Edits to a minibinder against a bacterial four-helix bundle protein

The target is a bacterial four-helix bundle protein, and the chain used here may be one domain of it.

Target sequence: MEFVLDLYDITKTFPAEEKFVLIPQMRRSVISIPSNIAEGAGRKTKKEFANFLHVAQGSLSELDTQLQIALQLKYVDTDLCNKLNTTMERIDKILTGLIRNQRKDEQ

The site is mostly helical, with a short stretch of loop, and mixes aliphatic side chains with charged and polar ones. The binder has 91 residues in three helices and begins without a reliably predicted position on the target.

Starting binder sequence: SDLRAILELAARLVRYPELLELFEEFIDSENPSRELGRRLYRKFREFLEDWYRAYRELYRDDPEERREGRERYRSFSRNIDRQYREFRRRQ

In silico complex, binder last:
Amino acid sequence: MEFVLDLYDITKTFPAEEKFVLIPQMRRSVISIPSNIAEGAGRKTKKEFANFLHVAQGSLSELDTQLQIALQLKYVDTDLCNKLNTTMERIDKILTGLIRNQRKDEQ
Amino acid sequence: SDLRAILELAARLVRYPELLELFEEFIDSENPSRELGRRLYRKFREFLEDWYRAYRELYRDDPEERREGRERYRSFSRNIDRQYREFRRRQ
């Protein structure tokens, strides 16, 4: 938390374009989650499915980080952030379970 | 406004838990019921439509990304329709 607040103070000295850097990253992350789920669901093997789910999980982690930055910079309010975090945690647990199940079948 | 639009798309993530739960049930079943397969197809269809709408909104001013998104949507659509058709034939 102290590290994030220090980063926040540093970014206040940057041009207003800082949120245009964060916004494209969040845009990529938020669309990549469902895109990789769709890619995986179109595959025929459990291994390919798990690989795409793993990529989706990475994008979810990126979005979580980017959301926390946006919260610290006061671009978003805490109510929206909490709702998104609850949903993201549920999706992450499901993805973890699905990935573990597919890898268990391989071993 | 772009940030608000991104966050509104993120809020639609609530639909993913239901879709993923249906996928898990379907994959774990040795002989998925006709009803399970129909529910999965309908939910995946809804997810794909929401995905495509979100994609077009996020990239409305980027013709190359819009073209790529349309091609990806068509590919996803063909794949799920084919898989559902094959599933029904086994019933």
């Amino acid at each position: 938390m102290e590290f994030v607040l220090d980063l926040y103070d540093i970014t206040k000295t940057f041009p207003a374009e800082e949120k245009f850097v964060l916004i494209p990253q969040m845009r990529r992350s938020v669309i990549s989650i469902p895109s990789n789920i769709a890619e995986g669901a179109g595959r025929k093997t459990k291994k390919e499915f798990a690989n795409f789910l793993h990529v989706a999980q990475g994008s979810l982690s990126e979005l979580d980080t980017q959301l926390q930055i946006a919260l610290q910079l006061k671009y978003v309010d805490t109510d929206l952030c909490n709702k998104l975090n609850t949903t993201m945690e549920r999706i992450d647990k499901i993805l973890t379970g699905l990935i573990r199940n597919q890898r268990k079948d391989e071993q | 406004s772009d940030l608000r639009a991104i966050l509104e798309l993120a809020a639609r993530l609530v639909r993913y838990p239901e879709l993923l739960e249906l996928f898990e049930e379907f994959i774990d079943s040795e002989n998925p019921s006709r009803e399970l397969g129909r529910r999965l197809y309908r939910k995946f269809r809804e997810f794909l439509e929401d995905w495509y709408r979100a994609y077009r909104e996020l990239y409305r001013d980027d013709p190359e990304e819009r073209r790529e998104g349309r091609e990806r949507y068509r590919s996803f659509s063909r794949n799920i329709d084919r898989q559902y058709r094959e599933f029904r034939r086994r019933q």

Every structure and binding outcome described here is computed, not measured. Each candidate is made from, and compared with, the parent sequence, meaning the best design up to that point. All edits are in the binder.

Candidate 1. I6F/L58Q/Q83R is predicted to rank below the parent sequence. The edits add an aromatic ring to helix 1, make a hydrophobic position in helix 2 polar and put a positive charge on helix 3. Neither sequence docks convincingly, so contacts cannot explain the decline.

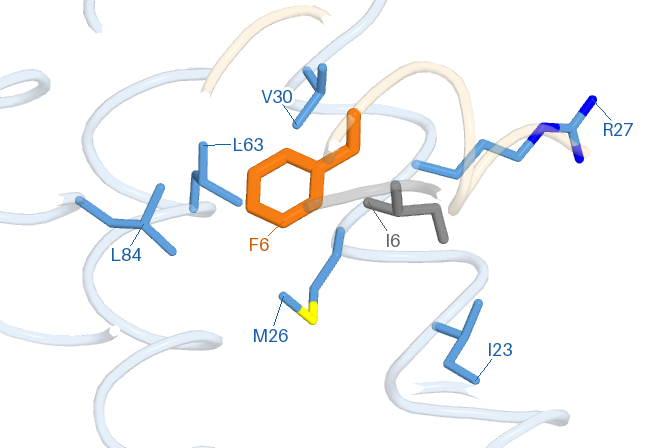
The I6F edit near target I23, M26, R27 and V30, with the old side chain in gray, the new one in orange and target residues in blue. These views use one predicted model apiece and draw its polar contacts as dashes; the discussion ignores those that don't recur across predictions.

Candidate 2. L20V/L58A/R72Y renders the modelled binder less sticky toward the target. Two leucines shrink, reducing the hydrophobic surface available for packing, and an arginine in helix 3 becomes aromatic. The binder's position is uncertain before and after, which leaves the cause open.

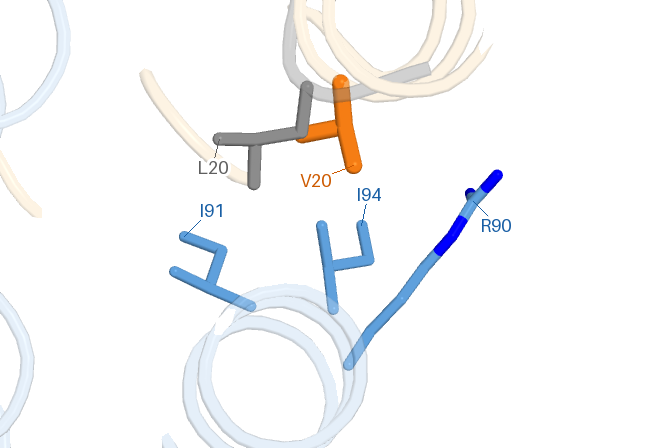
L20V near target R90, I91 and I94, with the old binder laid onto the new pose.

Candidate 3. D2T/A10T/A11R appears detrimental to predicted binding. The early part of helix 1 loses an acid and gains an arginine and two threonines, whose branched side chains generally suit helices less well than alanine does. There is still no dependable interface to interpret, and the starting sequence remains the parent.

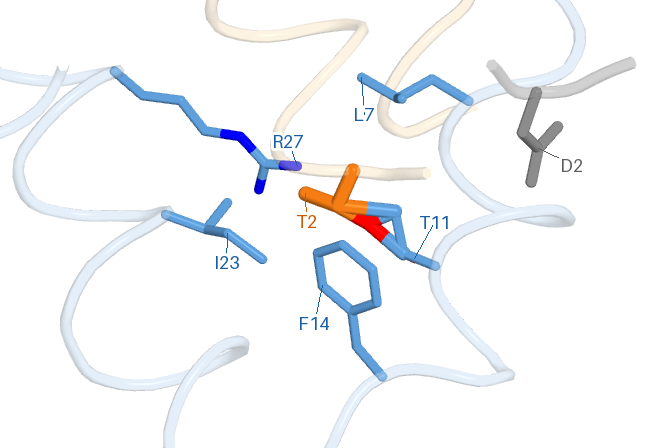
D2T near target F14, I23 and R27, with the old binder laid onto the new pose.

Candidate 4. Carrying A54E/R72P/F76L, the computed complex appears less stable than that of the parent sequence. Helix 2 gains an acid, while helix 3 loses a ring and takes a proline, which cannot donate a backbone hydrogen bond. The proline may distort that helix, but neither complex is defined well enough to tell.

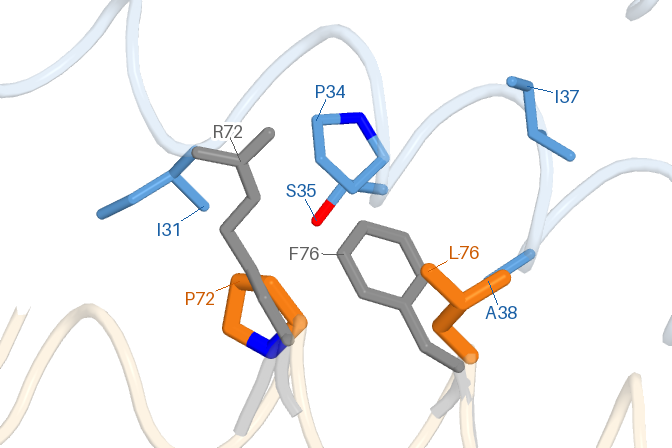
F76L and R72P near target P34, S35 and A38, with the old binder laid onto the new pose.

Candidate 5. For D2A/F23M/L40H, the predicted call is far better. A defined complex now emerges, in which binder M23 lies against target I37, A41 and F49. Binder A2 only grazes target I23 and R27, and binder H40 has no persistent partner on the target. Flexible methionine may fit its hydrophobic patch more easily than a rigid ring, although no edit is tested alone. All three are carried forward.

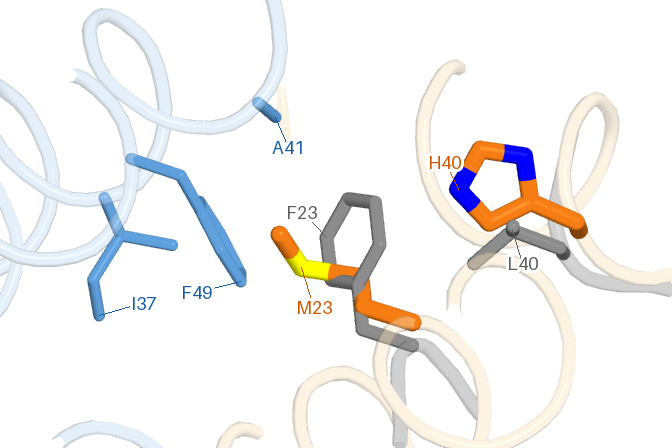
F23M and L40H, shown with target I37, A41 and F49.

Candidate 6. L13P/L58M/R72I greatly lowers predicted affinity. In the parent sequence, binder L13 nestles among target I33, M88 and I91, binder L58 rests on target R27, and binder R72 brushes target S35 and E39. The candidate loses its defined placement. A proline within the contacting face of helix 1 is a plausible cause, though the other edits may contribute.

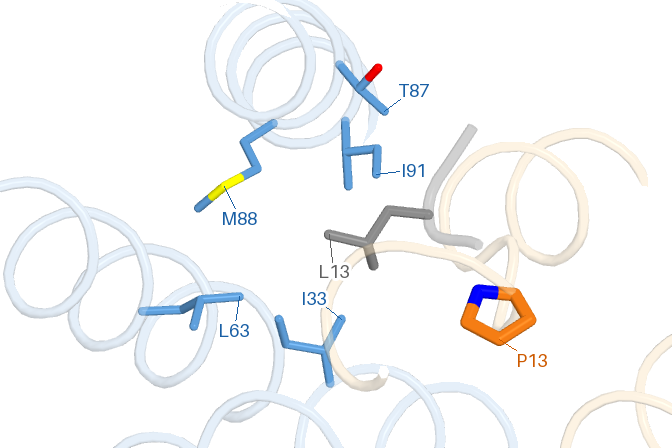
L13P near target I33, M88 and I91, with the variant laid onto the earlier design's pose.

Candidate 7. Modelling places L7A/E21L/R72Q far below the parent sequence. Before the edits, binder L7 meets target V76 and L80, while binder E21 forms a salt bridge with target R90 and touches I94. Afterward, no reliable complex is found. Alanine lacks the reach of leucine, and leucine cannot pair with a charge, so either loss could matter, as could neutralizing binder R72.

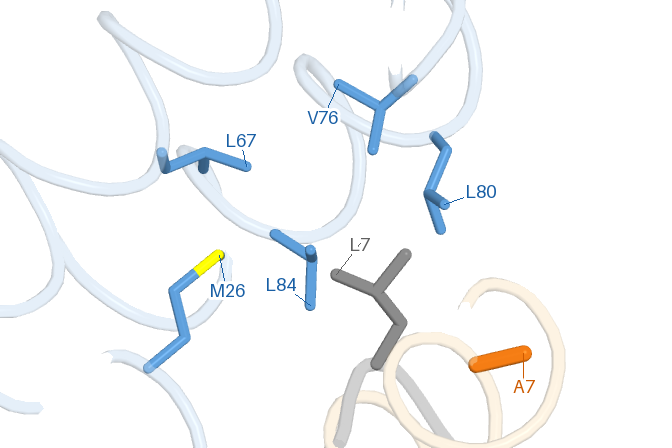
L7A, shown with target V76, L80 and L84.

Candidate 8. E21W/F44L/Y59F is expected to make the binder much less sticky toward the target. Binder W21 gives up the salt bridge to target R90 and the contact with I94, finding no lasting replacement. Binder L44 keeps target A41 but loses A38, while binder F59 keeps target R27 and adds I31. Other contacts rearrange, including a new salt bridge from binder E65 to target R28. The losses at binder positions 21 and 44 may outweigh such gains, but their shares cannot be separated.

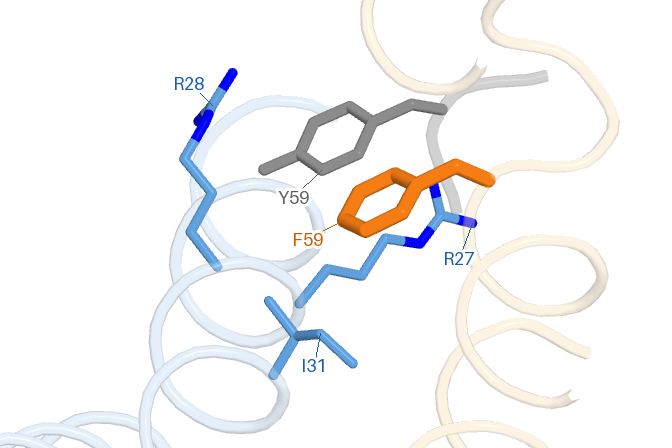
Y59F, shown with target R27, R28 and I31.

Candidate 9. I6W/A10F/R72T appears severely detrimental to computed binding. In the parent sequence, binder I6 fits against target I23, M26, R27 and V30, and binder A10 against target L84. The candidate no longer docks with any certainty. Two large rings one helical turn apart may overcrowd this face, although the simultaneous loss of binder R72 clouds that reading.

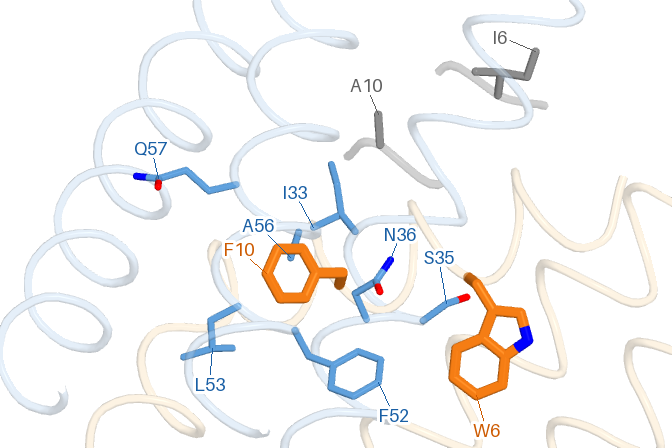
I6W and A10F, shown with target I33, N36, F52 and L53, with the variant laid onto the earlier design's pose.

Candidate 10. With L3R, the predicted complex appears far more stable than that of the parent sequence. Binder L3 lies against target M26 and Y75, whereas R3 forms a salt bridge with D77 in the target loop. The binder also shifts: its I6 gains target V76 and leaves R27 and V30, its L9 gains target M26 and R27, and its L7 leaves target V76. This single edit accounts for the gain, probably through both charge pairing and the reseating of helix 1. It is carried forward.

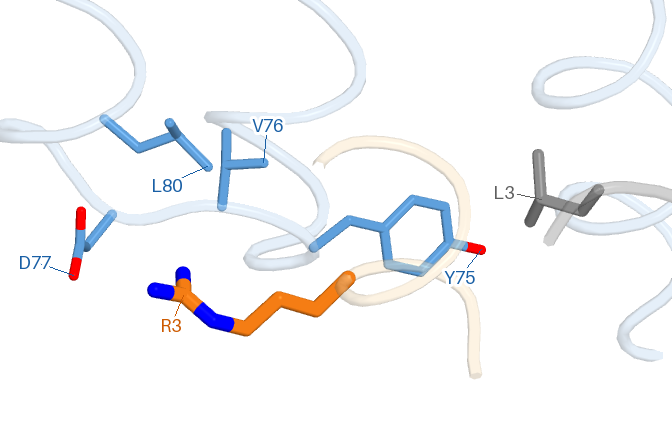
L3R near target Y75, V76 and D77, with the old binder laid onto the new pose.

Candidate 11. The computed verdict on L20A/D28Y/R72Q is far worse. In the parent sequence, binder L20 sits among target I37, I91, I94 and L95, binder D28 hydrogen-bonds to target N101, and binder R72 now forms a salt bridge with target E39. The candidate has no trustworthy placement. Alanine would underfill the hydrophobic patch, and the other edits alter polar pairings, so several losses may combine.

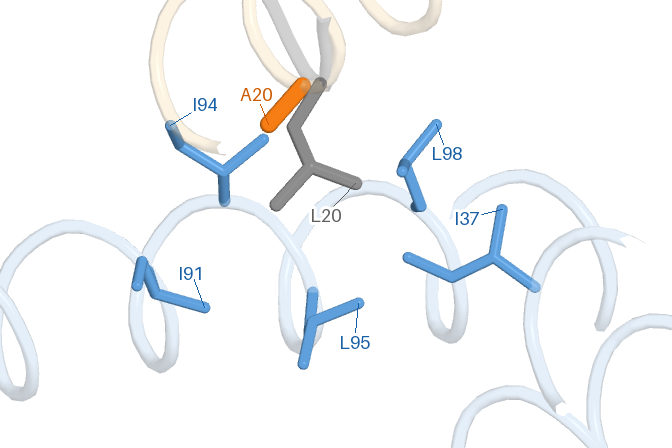
L20A near target I37, I91, I94 and L95, with the variant laid onto the earlier design's pose.

Candidate 12. V14D/Y16R/P17L sharply lowers expected affinity. Binder Y16 originally hydrogen-bonds to the backbone of target V30 and lies against V30, I33, P34 and I91. Binder P17 meets target T87, R90 and I91, while binder V14 only skims target T87. After the edits, the complex is no longer well defined. Removing the ring and placing charges beside a largely nonpolar surface is a likely cause, though no edit is isolated.

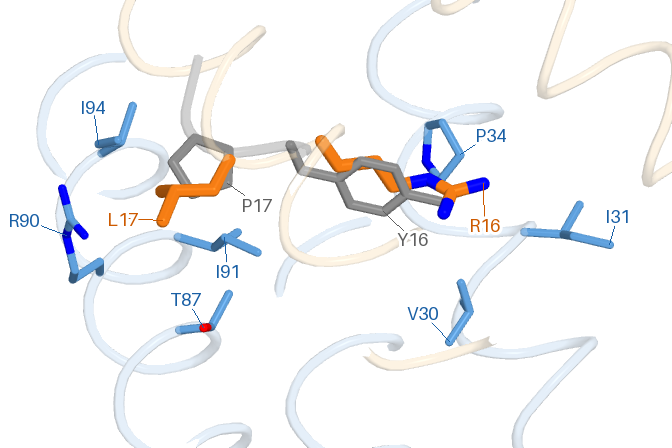
Y16R and P17L, shown with target V30, P34, T87, R90 and I91.

Candidate 13. Prediction places L13M below the parent sequence. Methionine contacts the same target residues as leucine: L63, M88 and I91. Elsewhere, binder Y16 loses packing with target V30, binder L20 leaves target I91, and binder W51 loses its hydrogen bond to the backbone of target I31. Binder M23 gains target F49, and binder F47 gains target P34 and I37. The local contacts do not explain the decline, but branched leucine may seat the helix more favorably.

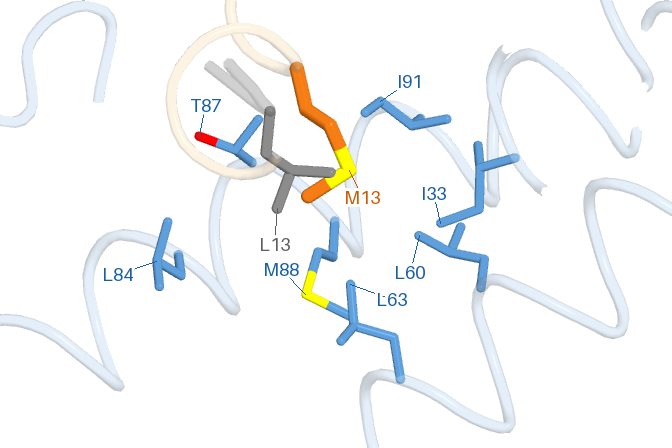
L13M, shown with target L63, M88 and I91.

Candidate 14. I6F renders the modelled binder far less sticky toward the target. The ring keeps the isoleucine's contacts with target I23, M26, Y75 and V76 and adds A70 and L80. Among other gains, binder E8 forms a salt bridge with target R27. However, binder Y16, L20 and W51 suffer the same losses as in candidate 13. The larger side chain may disturb the fit farther along this particular sequence, but the contacts do not account for so large a drop.

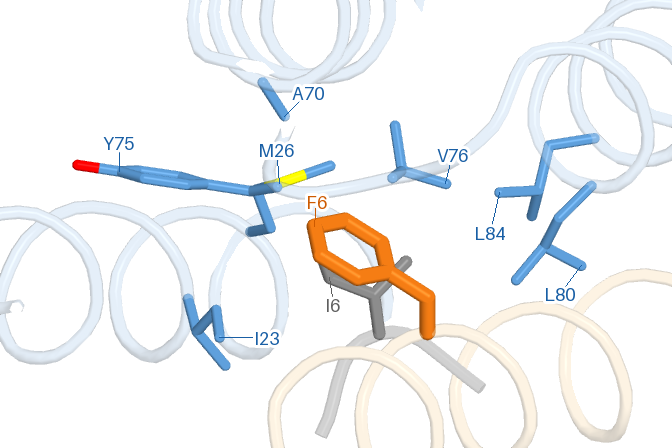
I6F, shown with target I23, M26, A70, Y75, V76 and L80.

Candidate 15. W51I appears strongly detrimental to predicted binding. Binder W51, on helix 2, covers target I31, P34 and S35 and hydrogen-bonds to the backbone of I31. Isoleucine retains only target P34. It has neither the broad ring nor the NH donor of tryptophan, which suggests that hydrophobic character alone is insufficient here.

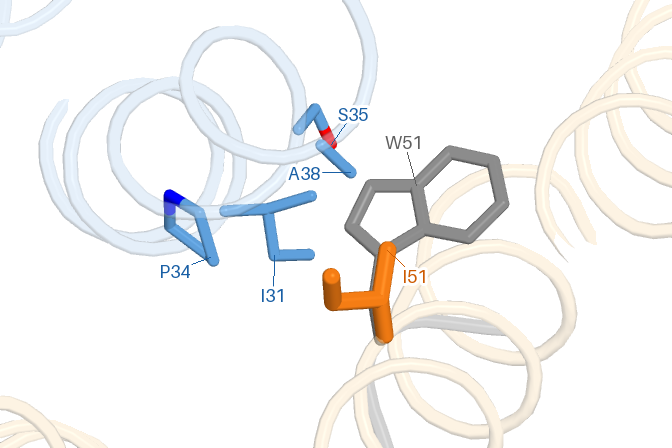
W51I, shown with target I31, P34 and S35.

Candidate 16. Carrying I6F/P17A/D28N, the computed complex appears more stable than that of the parent sequence. Binder F6 makes the same contacts as in candidate 14. Binder A17 keeps target R90 but gives up T87 and I91, and binder N28 preserves the hydrogen bond to target N101. Binder E8 pairs with target R27 and binder F47 gains target P34 and I37, while binder Y16 loses its hydrogen bond to target V30 and, like binder L20, leaves target I91. Since I6F alone is harmful in the same parent, the reversal depends on P17A, D28N or both. One possibility is that removing the proline lets helix 1 accommodate the ring. All three edits are carried forward.

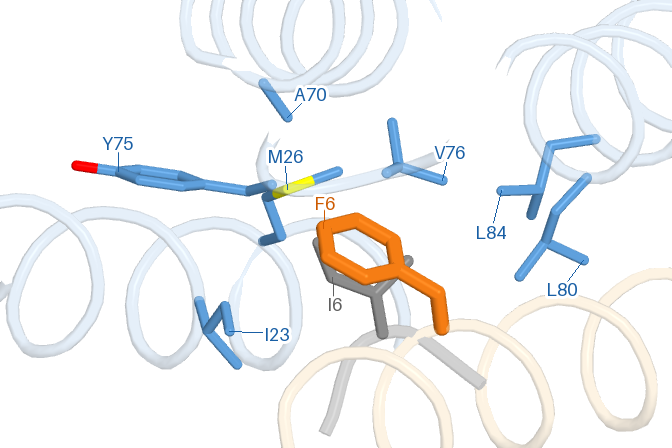
I6F, shown with target I23, M26, A70, Y75, V76 and L80.

Candidate 17. For F44Q, the predicted call is worse. Binder F44 lies over target A38 and A41, whereas glutamine makes no sustained contact. Binder Y16 also leaves target I33 and binder F47 leaves target I37, although binder L13 gains target V30 and binder Y59 gains target R28. The small alanines seem to offer a surface suited to a broad nonpolar ring, consistent with the reduced reach of leucine in candidate 8. The edit is not retained.

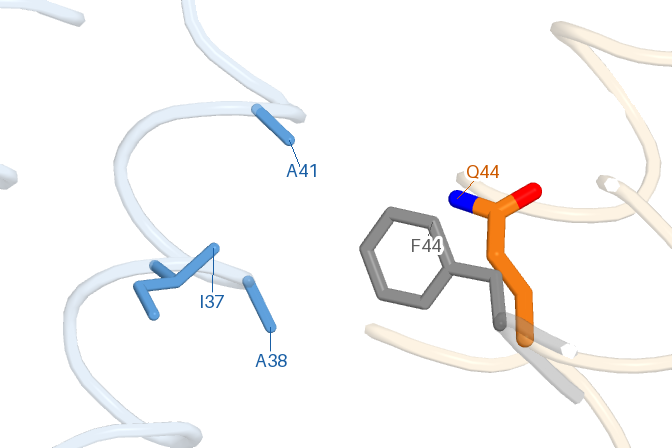
F44Q, shown with target I37, A38 and A41.

The best design overall is candidate 16, which differs from the start by D2A/L3R/I6F/P17A/F23M/D28N/L40H. It is predicted to bind far better than the starting sequence, through a confidently modelled interface.

Final binder sequence: SARRAFLELAARLVRYAELLELMEEFINSENPSRELGRRHYRKFREFLEDWYRAYRELYRDDPEERREGRERYRSFSRNIDRQYREFRRRQ

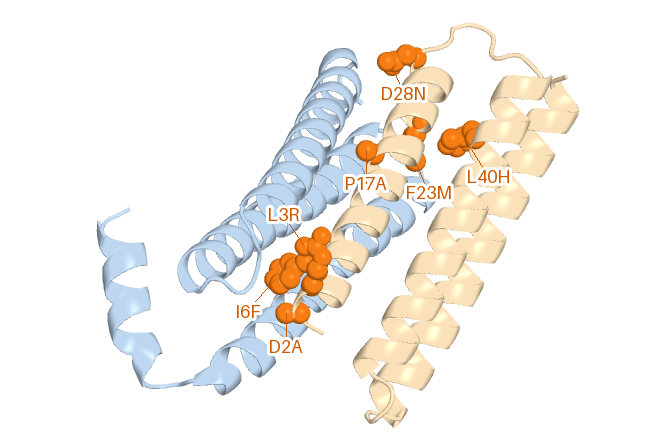
The whole final complex, with the target in pale blue, the binder in pale orange and side chains that differ from the start as orange spheres.

The predictions favor a binder whose helix 1 lays a hydrophobic stripe along the target. Binder position 13 prefers leucine to methionine against target L63, M88 and I91. The stripe continues with binder Y16 over target V30, I33 and P34, binder L20 against target I37, I94 and L95, and binder M23 at target I37, although the evidence for these comes from combined edits. Phenylalanine at binder position 6 is favored only in the company of A17 and N28. On helix 2, the predictions favor large aromatics: tryptophan at 51 for packing and hydrogen bonding around target I31, and phenylalanine at 44 over target A38 and A41.

Around this core, the predictions favor complementary polar groups, most clearly arginine at binder position 3 opposite target D77. The best design also pairs binder E8, E21 and R72 with target R27, R90 and E39, respectively, and binder N28 with target N101. The predicted losses argue against introducing helical prolines, shrinking or charging the hydrophobic face, removing salt-bridge partners, and enlarging binder positions 6 and 10 together. A side chain that touches more of the target does not necessarily improve predicted binding.